The target is a DUF951 domain-containing protein from Bacillota: MRAYQKGTVIQMKKPHACGKKEWLILRTGPEIHLRCLGCGQEQWMRRSEFDKRLRRIREEDGRFVSAHAEERSTPLD

The starting binder is a nanobody, numbered sequentially rather than by an antibody scheme: QWQLVESGGGLVQAGGSLRLSCTASGFTGIILVMGWYRQTAGNEREWVAFITRGGNPYYADSVKGRFTISRDNAKNTVYLQMNSLKPEDTAVYYCATLDSSSSSGFSWGQGTPVTVSS

Predicted starting complex, target first:
Amino acid sequence: MRAYQKGTVIQMKKPHACGKKEWLILRTGPEIHLRCLGCGQEQWMRRSEFDKRLRRIREEDGRFVSAHAEERSTPLD
Amino acid sequence: QWQLVESGGGLVQAGGSLRLSCTASGFTGIILVMGWYRQTAGNEREWVAFITRGGNPYYADSVKGRFTISRDNAKNTVYLQMNSLKPEDTAVYYCATLDSSSSSGFSWGQGTPVTVSS
């Protein structure tokens, strides 16, 4: 999985109730603290749950790239 | 120690423009994100815009095309150019920063009032 940190913009697999999928990471650790970029609502979730819901990470050049490229290429396939 | 100094708020007619600025000082790390929130009486703070260290801007749908955020990393200053202002833009605007060294979320300025009259 690609690394993410505080200040990273990410895209979730499912939209928030406001219809947007993009979030800002406010804090990392055992739990991930997030703010929706559509409505500004904050959420906390366990890192394991966040990793399952995470689809893409925004690079500094503005492109979203898949968060799970290395997971799809793992030996378990 | 942490200081966020906001300026540029005021009273403006609908259709007018204002430019907000916010300078951060006293930070010991890197300021990862700078941005703006706004709040009306009786409501929670609403996200308006933010800009990453790399210069990537993001906007709430309600302000896209009218507001432009920018930052000067050398001065630790964020700007919000607000054009085509509407009465619903009336709020107290708060500067917000997310730095690399803090264990907390955003640090907040004191707020600068913006009133848009019809």
């Amino acid at each position: 999985m690609r690394a993410y940190q505080k200040g990273t913009v990410i895209q979730m697999k499912k939209p928030h109730a406001c219809g947007k999928k993009e979030w800002l990471i406010l804090r990392t650790g055992p739990e991930i603290h997030l703010r929706c970029l559509g409505c500004g609502q904050e959420q906390w979730m366990r890192r394991s749950e966040f990793d399952k819901r995470l689809r893409r990470i925004r690079e500094e050049d503005g492109r979203f790239v898949s968060a799970h490229a290395e997971e799809r290429s793992t030996p378990l396939d | 120690q942490w200081q966020l100094v906001e300026s540029g708020g005021g009273l403006v007619q609908a259709g007018g423009s204002l430019r907000l600025s916010c300078t951060a000082s006293g930070f010991t790390g890197i300021i990862l994100v700078m941005g703006w929130y706004r709040q009306t009486a009786g409501n929670e703070r609403e996200w308006v815009a933010f800009i990453t260290r790399g210069g990537n801007p993001y906007y709430a749908d309600s302000v896209k095309g009218r507001f432009t955020i920018s930052r000067d990393n050398a001065k630790n200053t964020v700007y919000l150019q607000m054009n085509s202002l509407k009465p619903e833009d009336t709020a107290v605007y708060y500067c917000a920063t997310l730095d690399s060294s803090s264990s907390s979320g955003f640090s907040w300025g004191q707020g600068t009032p913006v009133t848009v009259s019809s």

The site combines a hydrophobic patch on the target's strands (Val9, Leu24, Leu26) and a loop (Leu37) with basic residues, including Lys6, Arg27, Arg35 and Arg58. Binder Val33, Trp47, Phe50, Tyr58, Leu98 and Phe106 cover the patch, while CDR3 makes backbone hydrogen bonds with target Lys6 and Arg27. All structures and binding outcomes here are computed, not measured.

## Design 1

The mutant with Phe50 to Tyr and Phe106 to Met should bind about as well as its parent (the best design so far, here the starting nanobody). In CDR2, Tyr50 keeps the packing on target Leu24 and Leu37 and adds a hydrogen bond to Arg35. In CDR3, Met106 only grazes target Leu26, where Phe covered Leu26 and Arg35. Gain and loss may cancel, and neither change is kept.

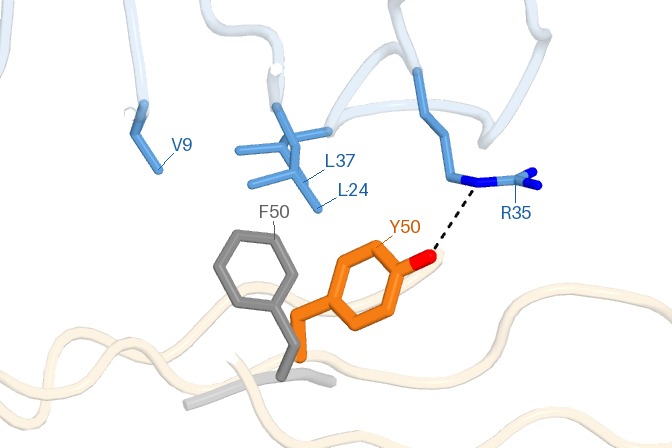
Phe50 to Tyr, with the old side chain gray, the new one orange, and target Val9, Leu24, Arg35 and Leu37 blue. Dashes in these pictures mark polar contacts in a single prediction; a bond that most other predictions lack is treated as absent in the text.

## Design 2

Once Asn56 to Ala and Tyr59 to Phe are introduced, predicted binding is essentially unaltered. Both CDR2 positions only brush the target before and after, so there is probably little to lose. The parent stays.

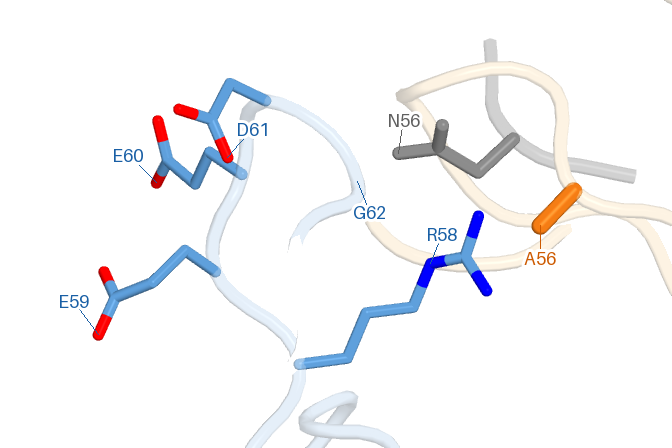
Asn56 to Ala beside target Arg58 through Gly62.

## Design 3

The variant with Val33 to Leu and Asp99 to Gly is predicted to bind less avidly than the parent, and is dropped. In the parent, CDR1 Val33 rests on target Leu24, and Asp99 makes a backbone hydrogen bond with target Lys6. The variant cannot be placed reliably, so crowding by Leu or a loosened CDR3 are only guesses.

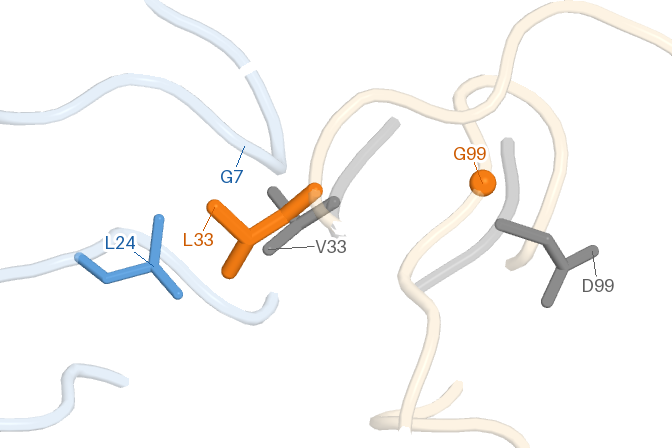
Val33 to Leu and Asp99 to Gly, with target Gly7 and Leu24.

## Design 4

For Phe50 to Asp, Gly105 to Glu and Phe106 to Gln, the predicted consequence is a large gain in binding. Asp50 trades packing on target Leu24 and Leu37 for a salt bridge with Arg35. Glu105 brushes target Arg27, where Gly had no steady contact, and Gln106 retains target Leu26 but leaves Arg35. Binder Asp61 also gains a backbone-to-backbone hydrogen bond with target Gly38.

Adding acids to a basic site plausibly helps, although no change is tested alone. This becomes the parent.

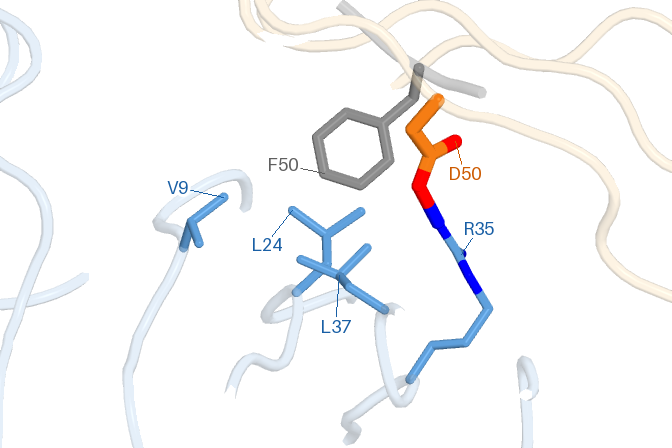
Phe50 to Asp among target Val9, Leu24, Arg35 and Leu37.

## Design 5

The mutant with Leu32 to Ile and Asp99 to Tyr is expected to bind less avidly than the parent. Ile32 packs more fully on target Lys6 than Leu did, Tyr99 keeps the backbone bond to that lysine, and hydrogen bonds appear elsewhere. The contacts don't explain the decline. The parent stays.

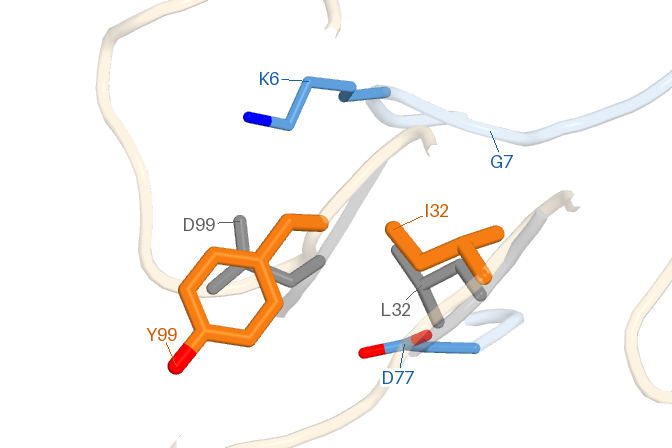
Leu32 to Ile and Asp99 to Tyr, with target Lys6, Gly7 and Asp77.

## Design 6

Once Val33 to Lys, Tyr58 to Glu and Ser104 to Lys are introduced, the predicted interaction weakens sharply, with no dependable bound structure. The parent's Tyr58 lies on target Val9 and Leu37 and hydrogen-bonds to target Arg58. The changes would put charges against the hydrophobic patch at binder positions 33 and 58, and a like charge where Ser104 meets target Arg27. Any could hurt, and none is kept.

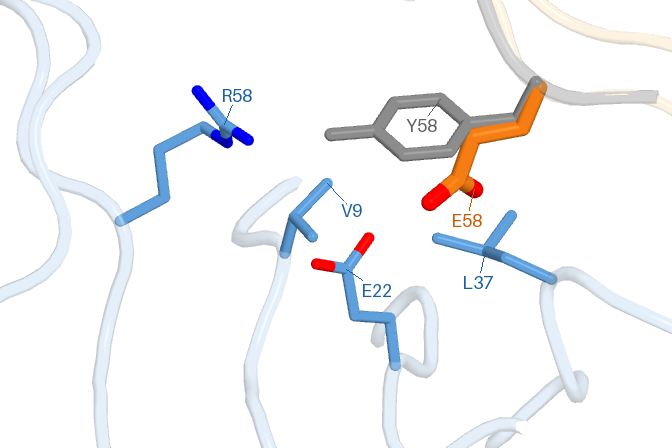
Tyr58 to Glu, overlaid on the parent's pose, with target Val9, Glu22, Leu37 and Arg58.

## Design 7

The variant with Val33 to Thr, Tyr58 to Lys and Tyr59 to Ser is predicted to bind far less avidly, and is discarded. Its placement is uncertain, but Thr would bring a hydroxyl to target Leu24, and Lys would replace a ring with a positive charge near target Arg58. Tyr59 had only light contacts to lose.

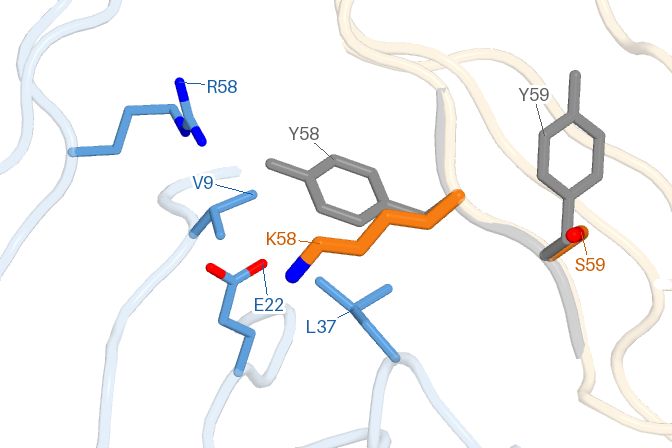
Tyr58 to Lys and Tyr59 to Ser, overlaid on the parent's pose, with target Val9, Glu22, Leu37 and Arg58.

## Design 8

For Leu98 to Ile and Gln106 to Trp, the computed result is a large loss in binding. Both parent residues pack against target Leu26, and Leu98 also meets target Lys6. A beta-branched side chain or a bulky indole may fit poorly here, but there is no trustworthy complex to check. The parent stays.

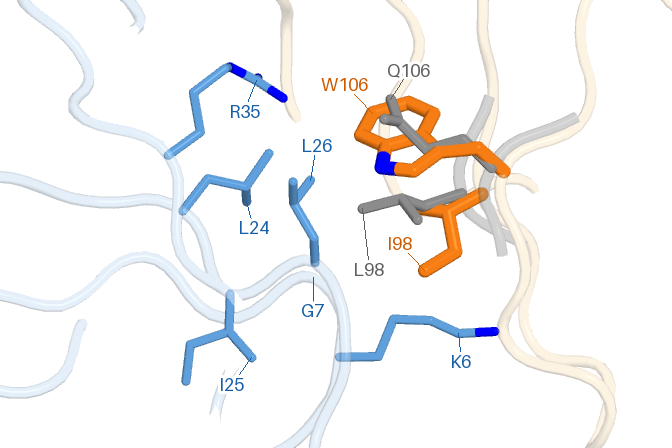
Leu98 to Ile and Gln106 to Trp, superposed on the parent's pose, near target Lys6, Leu24, Leu26 and Arg35.

## Design 9

The mutant with Tyr58 to Gln and Ser103 to Asp is expected to bind far less avidly, and is dropped. No clear binding mode emerges. Gln can hydrogen-bond but lacks a ring to cover target Val9 and Leu37, while Asp might disturb the backbone bond between Ser103 and target Lys6.

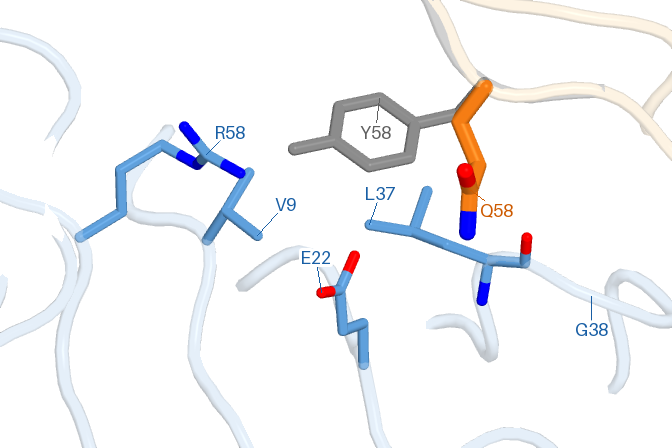
Tyr58 to Gln, superposed on the parent's pose, near target Val9, Leu37 and Arg58.

## Design 10

Once Tyr58 to Thr and Tyr59 to Trp are introduced, modelled binding weakens greatly, again without a reliable structure. Thr is probably too short to span target Val9, Leu37 and Arg58, and Trp adds bulk where Tyr59 only skimmed target Leu37 and Gly38. Neither is kept.

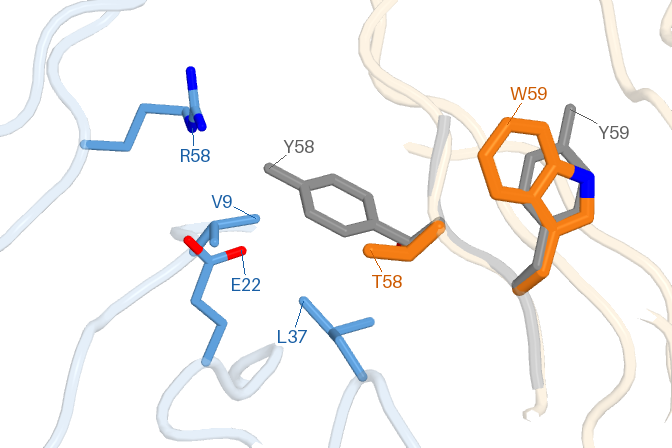
Tyr58 to Thr and Tyr59 to Trp, overlaid on the parent's pose, with target Val9, Glu22, Leu37 and Arg58.

## Design 11

The variant with Asp50 to Phe and Tyr58 to His is predicted to bind less avidly. Phe50 regains hydrophobic packing but forfeits the salt bridge to target Arg35. His58 packs on target Val9 and Arg58, without Tyr's hydrogen bond or its contact with target Leu37. Framework contacts with target Gly38 and Gly40 also go. Either change could be responsible, and the parent stays.

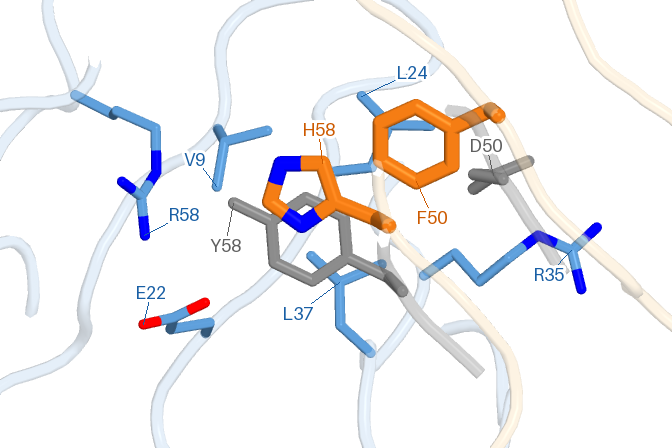
Tyr58 to His and Asp50 to Phe, near target Val9, Leu24, Arg35, Leu37 and Arg58.

## Design 12

For Asn56 to Phe and Ser101 to Tyr, the predicted consequence is a gain in binding. Asn56 only grazed target Arg58, whereas Phe lies against the target loop at Asp61 and Gly62. Position 101 has no steady contact either way, so the new packing is the likelier explanation, though Tyr101 could act indirectly. Both carry forward.

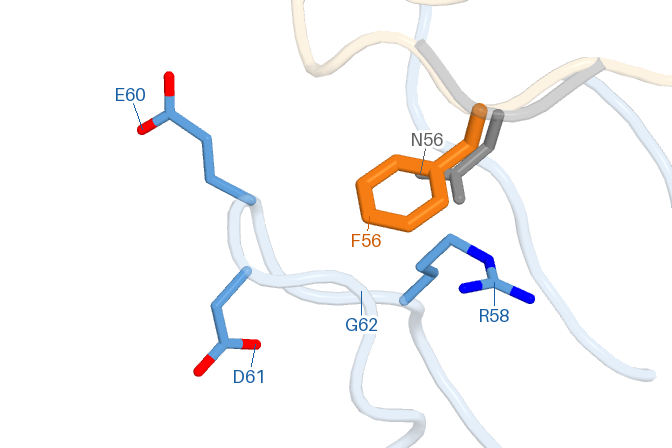
Asn56 to Phe beside target Arg58, Glu60, Asp61 and Gly62.

## Design 13

The mutant with Asp50 to Phe and Phe56 to Asn is expected to bind far less avidly, and is discarded. Phe50 returns to target Leu24 and Leu37, but the Arg35 salt bridge and the backbone bond to target Gly38 disappear, and Asn56 merely brushes the loop. As in design 11, this suggests charge pairing suits position 50 better than hydrophobic packing.

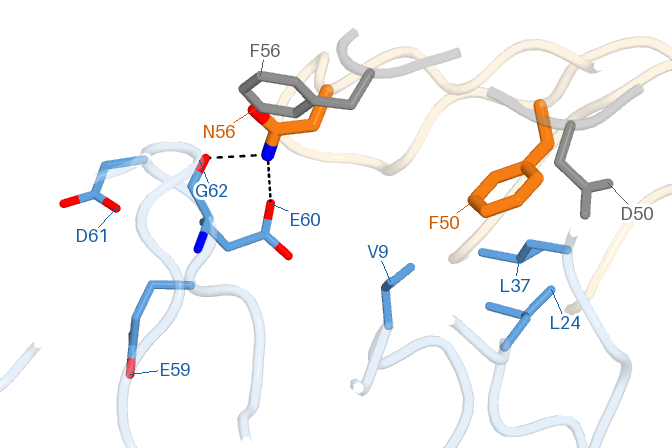
Phe56 to Asn and Asp50 to Phe, near target Leu24, Leu37 and Glu59 through Gly62.

## Design 14

Once Phe56 to Tyr and Tyr58 to Ile are introduced, predicted binding weakens sharply, leaving the geometry unresolved. Tyr56 would still offer the target loop a ring, so suspicion falls more on Ile58, which is hydrophobic but has no hydroxyl for target Arg58. The parent stays.

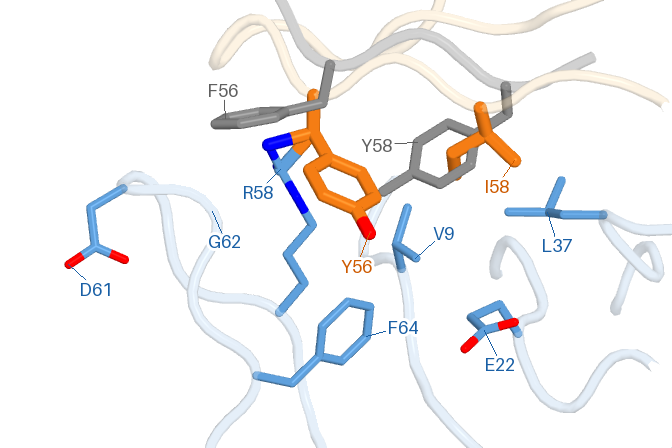
Phe56 to Tyr and Tyr58 to Ile, overlaid on the parent's pose, near target Val9, Leu37, Arg58, Asp61 and Gly62.

## Design 15

The variant with Asp99 to Asn and Ser100 to Lys is predicted to bind more avidly, and becomes the parent. Asn99 keeps the backbone bond with target Lys6, and Lys100 lightly touches target Gln5 and Lys6, where Ser had no steady contact. Binder Val33 gains packing on target Gly7, while Ser104 loses a backbone bond to target Lys6. These small shifts don't clearly explain the gain.

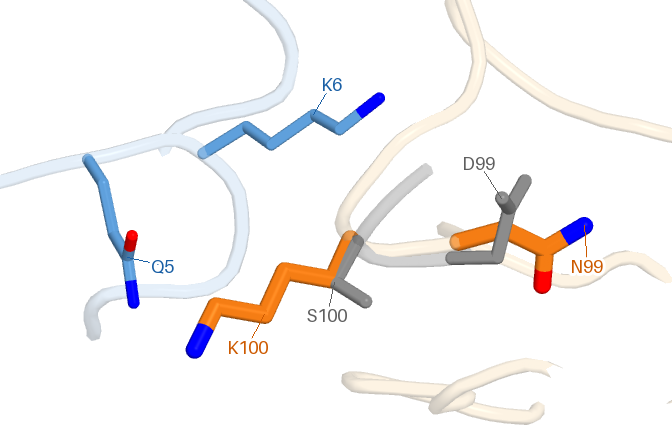
Asp99 to Asn and Ser100 to Lys beside target Gln5 and Lys6.

## Design 16

For Leu32 to Trp, Thr52 to Phe and Glu105 to Gln, the computed result is a large loss in binding. Trp32 exchanges target Lys6 for Gly7 and Glu60, and Phe52 covers target Val9, Leu24 and Arg58, where Thr hardly reached Val9. However, the parent's Glu105 now packs on target Leu26, Arg27 and His33 and hydrogen-bonds to His33, while Gln makes only glancing contacts.

Binder Val33, Tyr58 and Leu98 also lose some packing, so the new rings may displace existing contacts. None of the changes is kept.

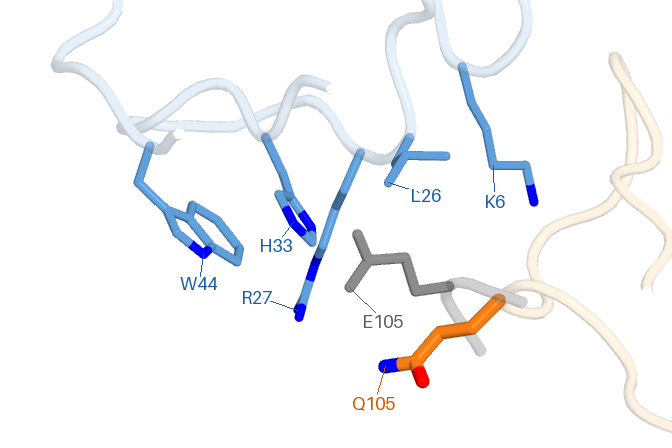
Glu105 to Gln with target Lys6, Leu26, Arg27, His33 and Trp44.

## What the predictions favor

The best overall is design 15: QWQLVESGGGLVQAGGSLRLSCTASGFTGIILVMGWYRQTAGNEREWVADITRGGFPYYADSVKGRFTISRDNAKNTVYLQMNSLKPEDTAVYYCATLNKYSSSEQSWGQGTPVTVSS

It carries Asp50, Phe56, Asn99, Lys100, Tyr101, Glu105 and Gln106. It is predicted to bind far better than the start, with moderate confidence in the modelled interface.

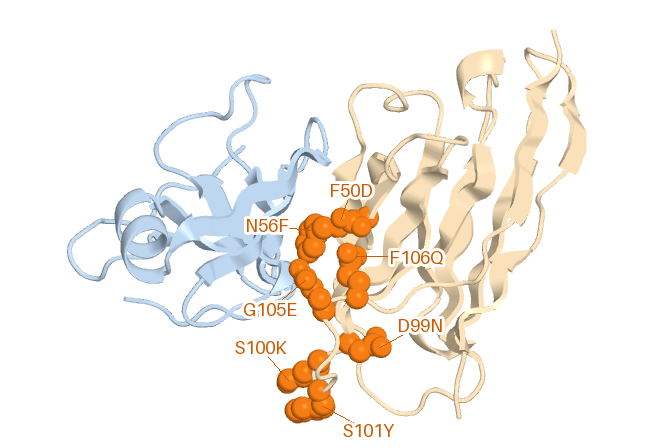
The final complex, with the target pale blue, the binder pale orange and side chains that differ from the start as orange spheres.

The predictions favor a binder that covers the hydrophobic patch with Val33, Trp47, Tyr58 and Leu98. Tyr58 supplies both a ring and a hydrogen bond, and every design replacing it fares worse, though always alongside other changes. Around that core, they favor an acid at 50 for target Arg35, Phe at 56 against the target's Asp61 and Gly62, Glu at 105 by target His33, and CDR3 backbone bonds with target Lys6.

They argue against replacing Val33 with larger or polar residues, putting a charge at 58, or adding bulky rings at 32, 52 or 106, with the caveat that these changes were only tried in combinations.